Designing a minibinder against riboflavin synthase

A protein surface that mixes hydrocarbon side chains with amides, charges and exposed backbone poses a double problem: a binder has to cover the greasy parts while replacing the hydrogen bonds that buried polar groups once made with water. Here that surface belonged to riboflavin synthase from Bacteroidota, and the binder was a 92-residue miniprotein. All structures and binding effects below were computed, and none was measured.

Target sequence: MFTGIIESLGSVTNLKKDQDNLHISIKSNITNALKIDQSVAHNGVCLTVVNINNDEYTVTAIQETLDKTNLKNLQVGDIVNLERAMKLGDRLDGHIVQGM

Starting binder: ESELERIVREAESMSDEELSDFATRARSFIAKNDPKDPDAVVRAFDKFNAIIVQRLGPGKAREALRRMSEEEKRLLQEKLEKAGAFYFFRLQ

The predicted pose of the binder on its target:
Amino acid sequence: MFTGIIESLGSVTNLKKDQDNLHISIKSNITNALKIDQSVAHNGVCLTVVNINNDEYTVTAIQETLDKTNLKNLQVGDIVNLERAMKLGDRLDGHIVQGM
Amino acid sequence: ESELERIVREAESMSDEELSDFATRARSFIAKNDPKDPDAVVRAFDKFNAIIVQRLGPGKAREALRRMSEEEKRLLQEKLEKAGAFYFFRLQ
């Protein structure tokens, strides 16, 4: 669950089309705090981390996601707004989560 | 060029002080206006946020969001969701 509070920026370092999927690689300052299978919002679109390498991570957007969201227009070099997911079950009750 | 695109372009040339004051007004404008192209709303919002976060830091971006009324936040969220961006602006 996401609060719309932007934690960080990332830059798109690679885009690889793989049939109906788009693999998006992001360089960011929060990469060292991410784990495989963690959800991160990219310009308001939640995608799951599938690979981490140094300060870059990769997420995969399926065609349905690309068709329904703003991600279809990404280009290498673009800056994206990043937000890590809050814990499942936390309501957006106005608290900014400390220590997350 | 839409009004939203013009706002983003103008932000790119603003000083940091001008940009700080502009951030809340631009978001409130987006929330209250009903542009013809929903994708333009999302593009403008995302580009504007990136400018604010890059130039002023995420703290200033959060301040600008906190200064919006709850109704403005709700309207902005609705517009972004129509274009497939799922932001939740529910704050205390």

Each step applied a pair of substitutions to the running best, initially the starting binder. Residues belong to the binder unless marked as the target's.

The first step, R90L with Q92T, scored far above the start and became the running best. A binder that could not be placed reliably now had a defined binding mode. Yet neither new residue, both in the C-terminal loop, held a steady contact with the target, so the contacts did not explain the gain.

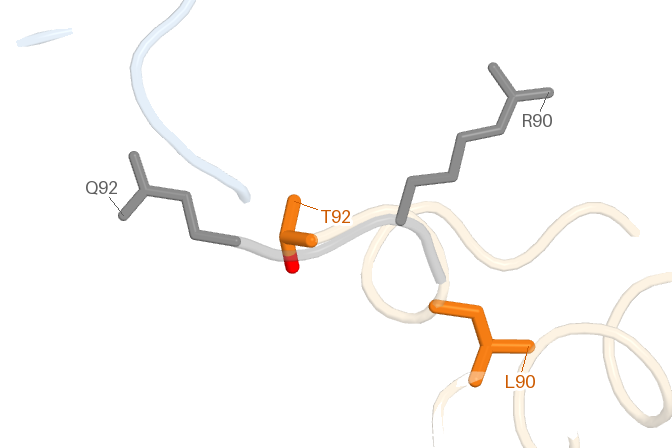
R90L and Q92T, with old side chains gray and new ones orange; target residues, blue in close-ups, are too distant to appear here. Here and below, any dashes link polar atoms that lie close in one sampled model; the discussion ignores those that don't recur across predictions.

V42L and K47N, both in helix 3, lowered predicted affinity and were dropped. The longer leucine rested against target N70, which valine had only grazed, while position 47 had no lasting contact in either form. However, the binder shifted, losing the R62 salt bridge to target E7 and the F88 contact with target C46, which may have outweighed the added packing.

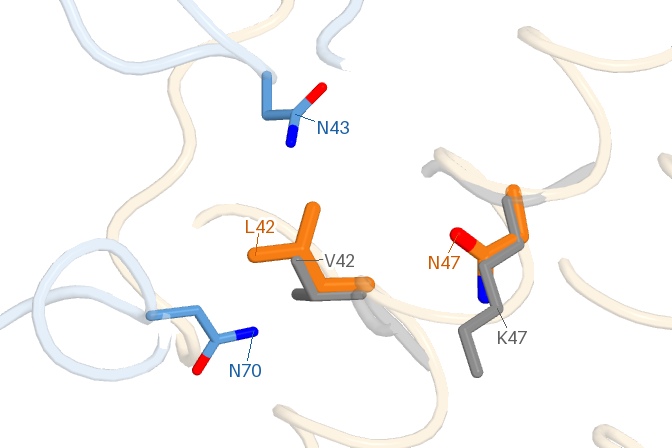
V42L and K47N, shown with target N43 and N70.

D46N and N49Q left predicted affinity about level, and the running best stood. In helix 3, N46 kept aspartate's contact with target N43 and its backbone hydrogen bond to target N81, suggesting that the charge was dispensable. Q49 still lay against target N81 but lost its hydrogen bond there.

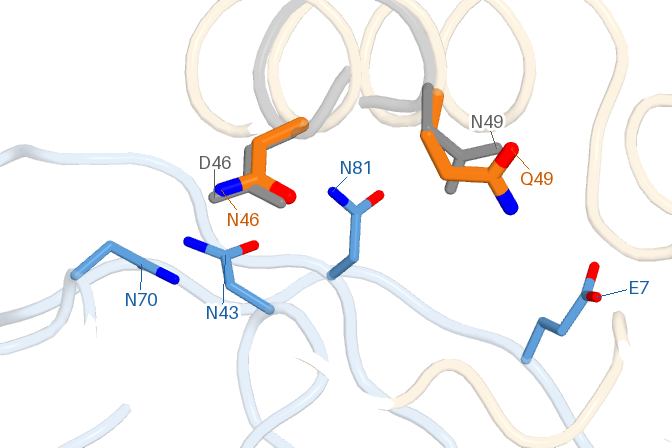
D46N and N49Q, with target E7, N43, N70 and N81.

With A83G in helix 5 and F89R in the terminal loop, the design scored far below the running best. Position 83 remained at the fringe of the interface. F89 had covered target E7 and made a backbone hydrogen bond to target E83, whereas arginine merely brushed the latter, despite its complementary charge. The binder moved, and R62 lost its salt bridge.

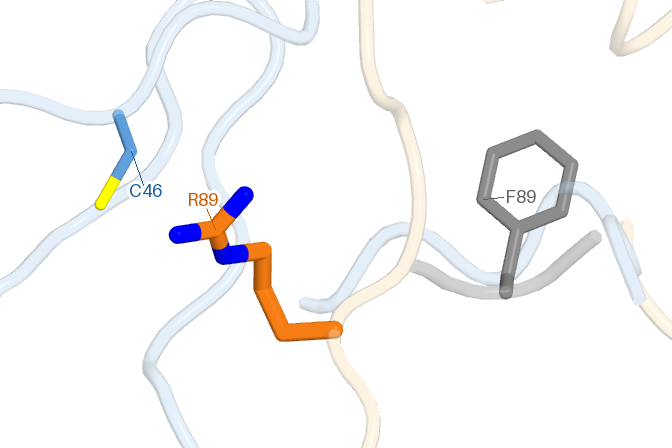
F89R, shown with target C46.

Predicted affinity fell steeply with D46L and F88R, and the binder no longer docked reliably. The loop residue F88 had nestled among target I5, A41, C46 and E83, a largely nonpolar patch that probably suits a charged group poorly. Leucine also removed a polar side chain beside target N43, so either substitution could have contributed.

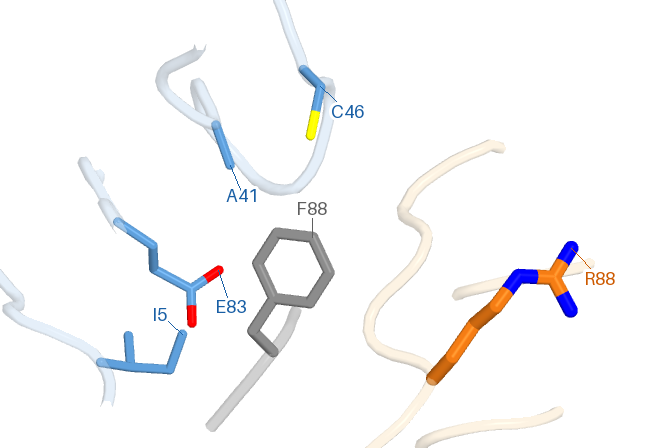
F88R on the earlier design's pose, with target I5, A41, C46 and E83.

Combining V42L with D46N raised predicted affinity, and this design became the running best. L42 made fuller contact with target N70, and N46 preserved the interactions with target N43 and N81. Farther away, F86 gained contact with target H95, and F88 with target L92. Each substitution had appeared earlier with another partner and brought no gain, so the benefit seemed to depend on the pairing.

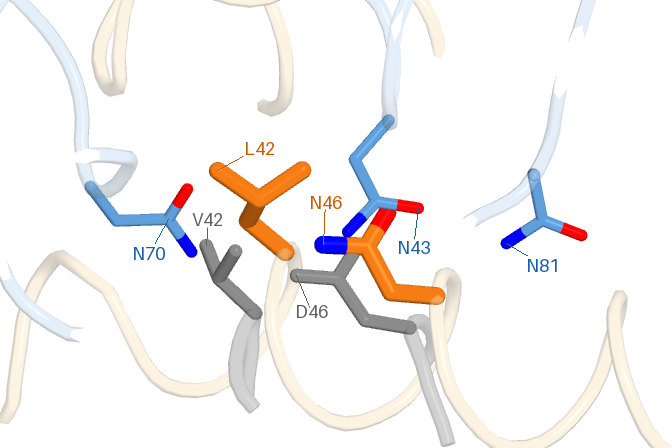
V42L and D46N, with target N43, N70 and N81.

D21E and A50I gave a design expected to be a weaker binder, and neither was kept. Position 21, in helix 2, had no stable target contact either way. In helix 3, isoleucine reached target I79 but gave up alanine's backbone hydrogen bond to target N81, and the new contacts with target H95 and L92 disappeared. The branched side chain may have kept the helix from sitting close.

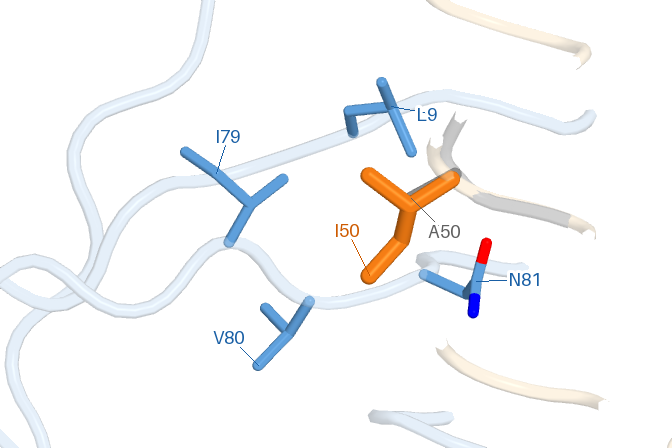
A50I, with target L9, I79, V80 and N81.

The step to Q54R and F88I scored far below the running best, leaving no dependable placement. Q54, in helix 3, had leaned on target L9, and F88 had spanned target I5, A41, C46, E83, L92 and H95. Isoleucine is hydrophobic but may lack the ring's reach, although the new charge at position 54 could also have been responsible.

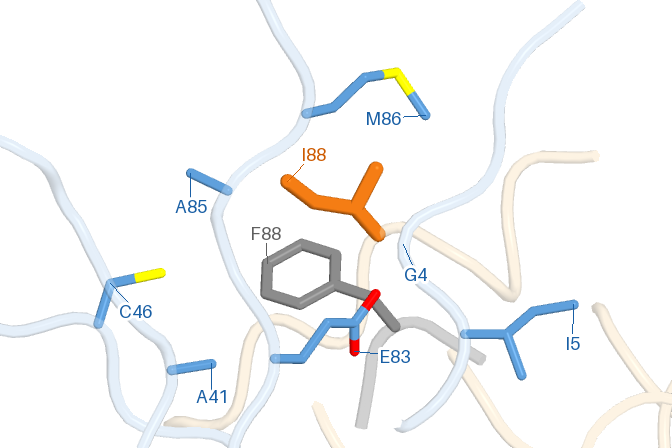
F88I, with target residues including I5, A41, C46 and E83.

F86H and T92Q sharply lowered predicted affinity. Histidine kept the main-chain hydrogen bond to target G44 but lost phenylalanine's packing against target H95, and restoring glutamine at position 92 removed a faint contact with target M1. The binder shifted, breaking the links from R62 to target E7 and from Y87 to target N81. Keeping the backbone pairing was apparently not enough.

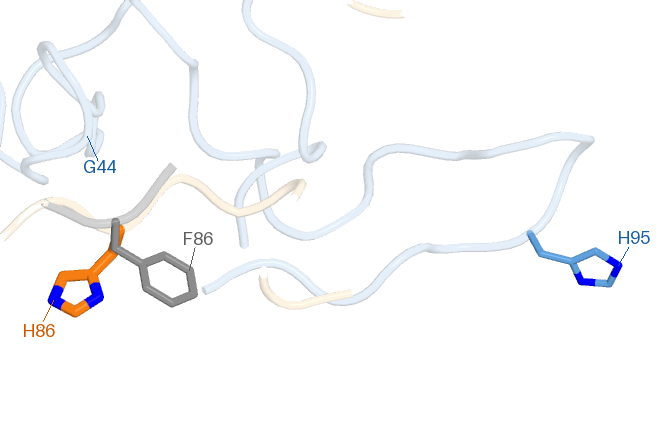
F86H, with target G44 and H95.

The variant carrying N49A and L91A was expected to be a much weaker binder. A49 had no amide to hydrogen-bond with target N81 and only skimmed target I6 and L9, while A91 lost a slight touch on target M1. The displaced binder found new hydrogen bonds, but these seemingly did not make up for the backbone bonds that N46 and A50 had made to target N81.

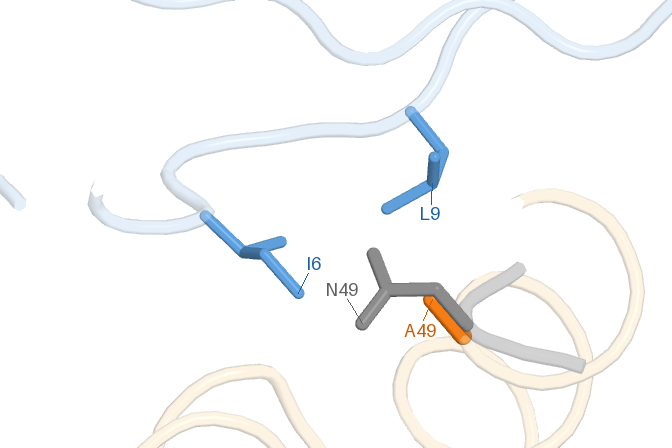
N49A, with target I6 and L9.

A50L together with Q54R brought a large fall in predicted affinity, and the binding mode became uncertain. Both enlarged the face of helix 3 that had met target N81 and L9. Crowding at position 50 would agree with the isoleucine result, but Q54R had also appeared in an earlier loss.

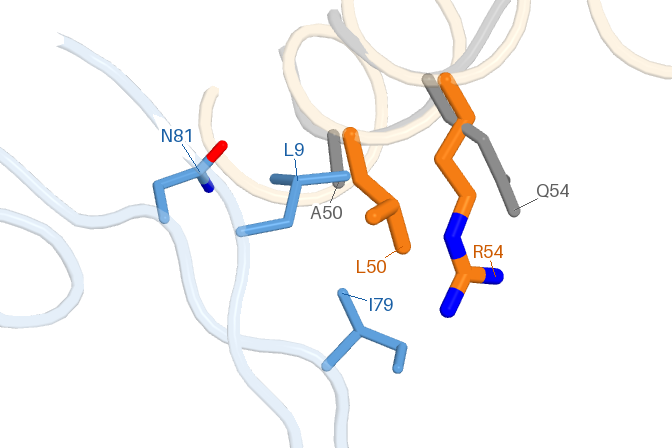
A50L and Q54R on the earlier design's pose, with target L9, I79 and N81.

N49T and A85T scored far below the running best, with no trustworthy model of the complex. Threonine at position 49 may have been too short to replace asparagine's hydrogen bond to target N81. In the loop, A85 had fitted against target G44, where a branched side chain might lack room.

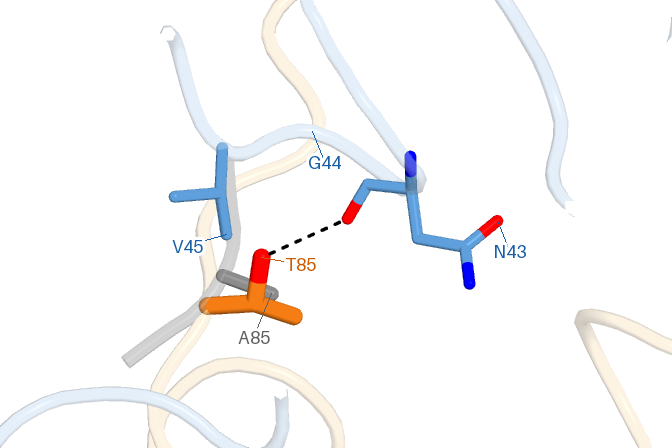
A85T, with target N43, G44 and V45.

Pairing A83G with L91A made predicted affinity fall a long way. Locally little changed: position 83 still skirted target K68, T69 and N70, and position 91 lost only its marginal contact with target M1. Yet the binder moved, separating R62, F86 and Y87 from their earlier interactions with target E7, H95 and N81, respectively. Glycine may have loosened helix 5, but the direct contacts did not account for the loss.

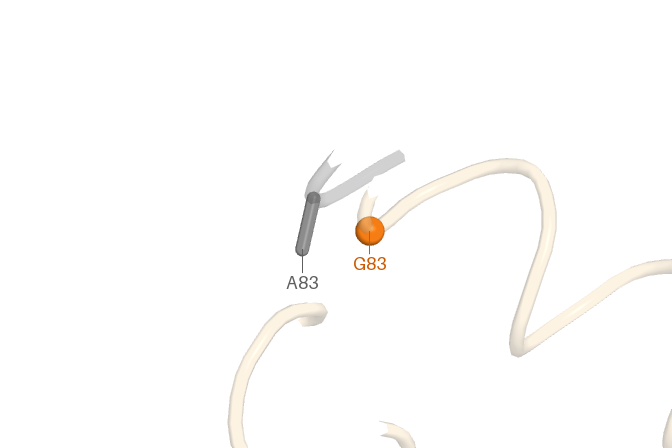
A83G, with no target residue near enough to be drawn.

Q54L and L91A were expected to make a far weaker binder, and no convincing placement emerged. Leucine might seem a natural neighbor for target L9, but it lacks the polar tip of the glutamine it replaced. Because every design containing L91A fared badly, the cost could not be assigned to position 54.

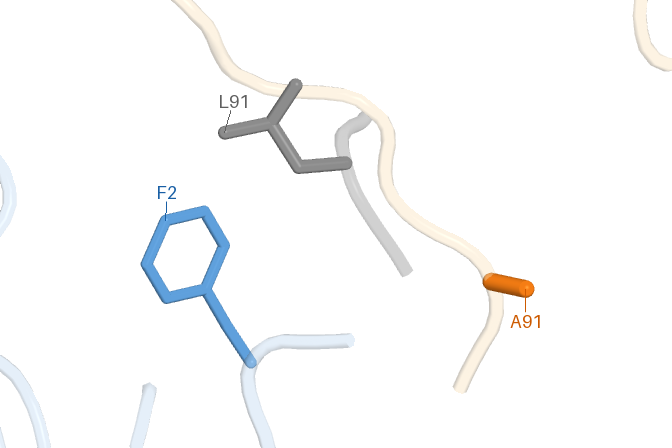
L91A on the earlier design's pose, with target F2.

With A50Y and L91W, the design scored far below the running best and had no reliable docked arrangement. Large rings replaced the alanine beside target N81 and the leucine near target M1. Tyrosine joined isoleucine and leucine in suggesting limited space at position 50, although none was tested alone.

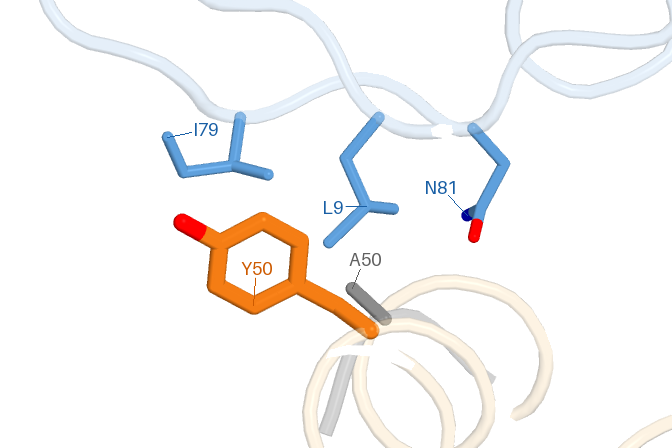
A50Y on the earlier design's pose, with target L9, I79 and N81.

Predicted affinity dropped heavily after L42A and L91R. Alanine scarcely reached target N70, against which leucine had rested, and arginine found no steady partner. The binder slid, giving up the R62 salt bridge, the F86 contact with target H95 and the Y87 hydrogen bond to target N81. Either leucine may have helped hold it in register.

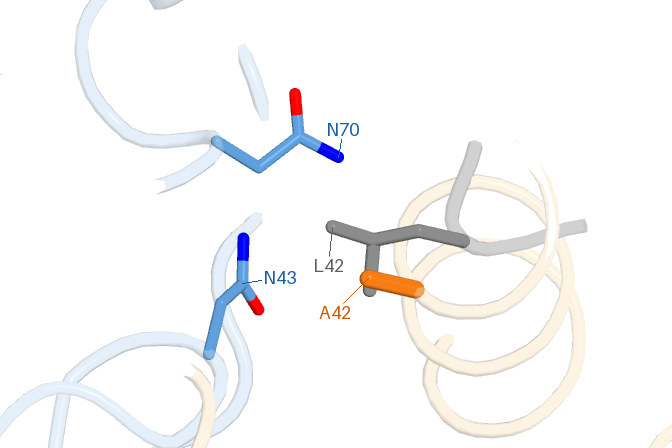
L42A, with target N43 and N70.

F86I and Y87W produced a design expected to bind far more weakly, whose position on the target was unresolved. F86 had paired its backbone with target G44 and lain against target H95, while Y87 had covered target N43, G44 and N81, hydrogen-bonding to the last. Isoleucine removed a ring and tryptophan traded a hydroxyl for bulk, either of which could have spoiled the loop's fit.

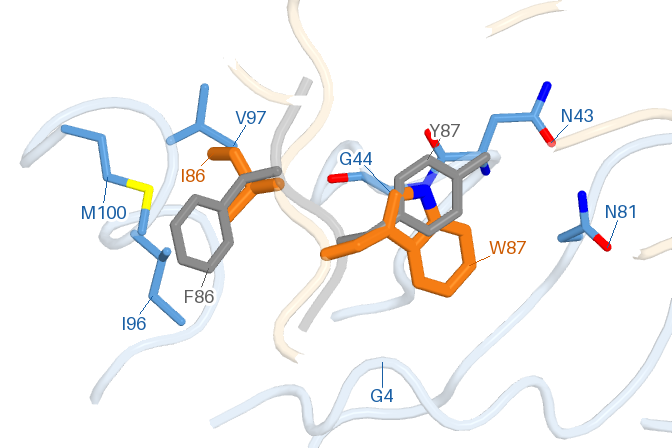
F86I and Y87W, with target residues including N43, G44 and N81.

A83E with A85I scored far below the running best and could not be docked with any certainty. The alanines had sat near target K68, T69 and N70 and against target G44, respectively. Any attraction between glutamate and target K68 was apparently insufficient, perhaps because the larger side chains prevented a close approach.

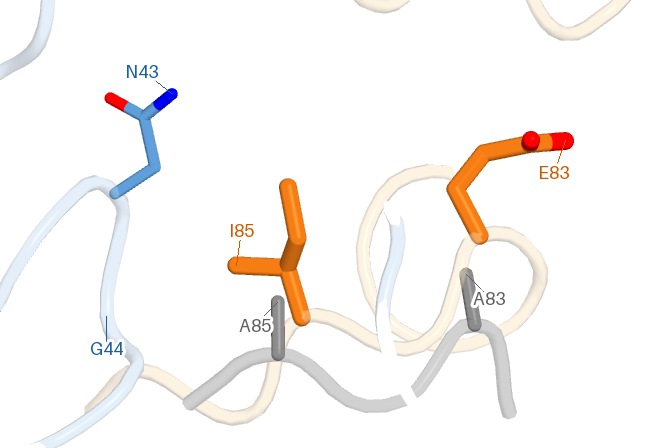
A83E and A85I, with target N43 and G44.

The best design overall came from the sixth step. It carried V42L, D46N, R90L and Q92T, scored far above the start and had a confidently predicted interface.

Final binder: ESELERIVREAESMSDEELSDFATRARSFIAKNDPKDPDAVLRAFNKFNAIIVQRLGPGKAREALRRMSEEEKRLLQEKLEKAGAFYFFLLT

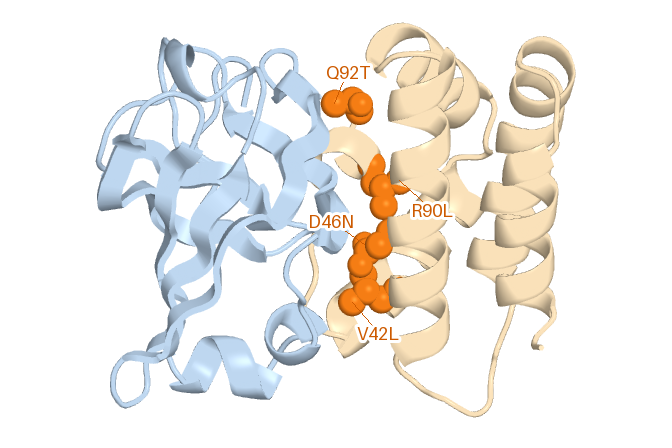
The final complex, with the target pale blue, the binder pale orange and side chains that differ from the start as orange spheres.

Against this target, the predictions favored an aromatic loop working alongside a closely seated helix. In the loop, F86 and F88 covered the target patch running from I5, A41 and C46 to L92 and H95, Y87 hydrogen-bonded to target N81, and F89 lay over target E7 and E83. Backbone hydrogen bonds tied this stretch to target G44 and E83. Helix 3 did best with leucine at 42 against target N70 when paired with asparagine at 46, an amide at 49 and alanine at 50 around target N81, and V53 and Q54 against target L9. From helix 4, R62 supplied a positive charge for target E7 and a hydrogen bond to the backbone of target I5.

The predictions disfavored added bulk at 50 or 85, replacing the loop's aromatic residues, removing the amide at 49, and changing Q54 or A83. They also favored keeping L90, L91 and T92, although this tail hardly met the target. Since all substitutions came in pairs, each single-position preference remained an inference.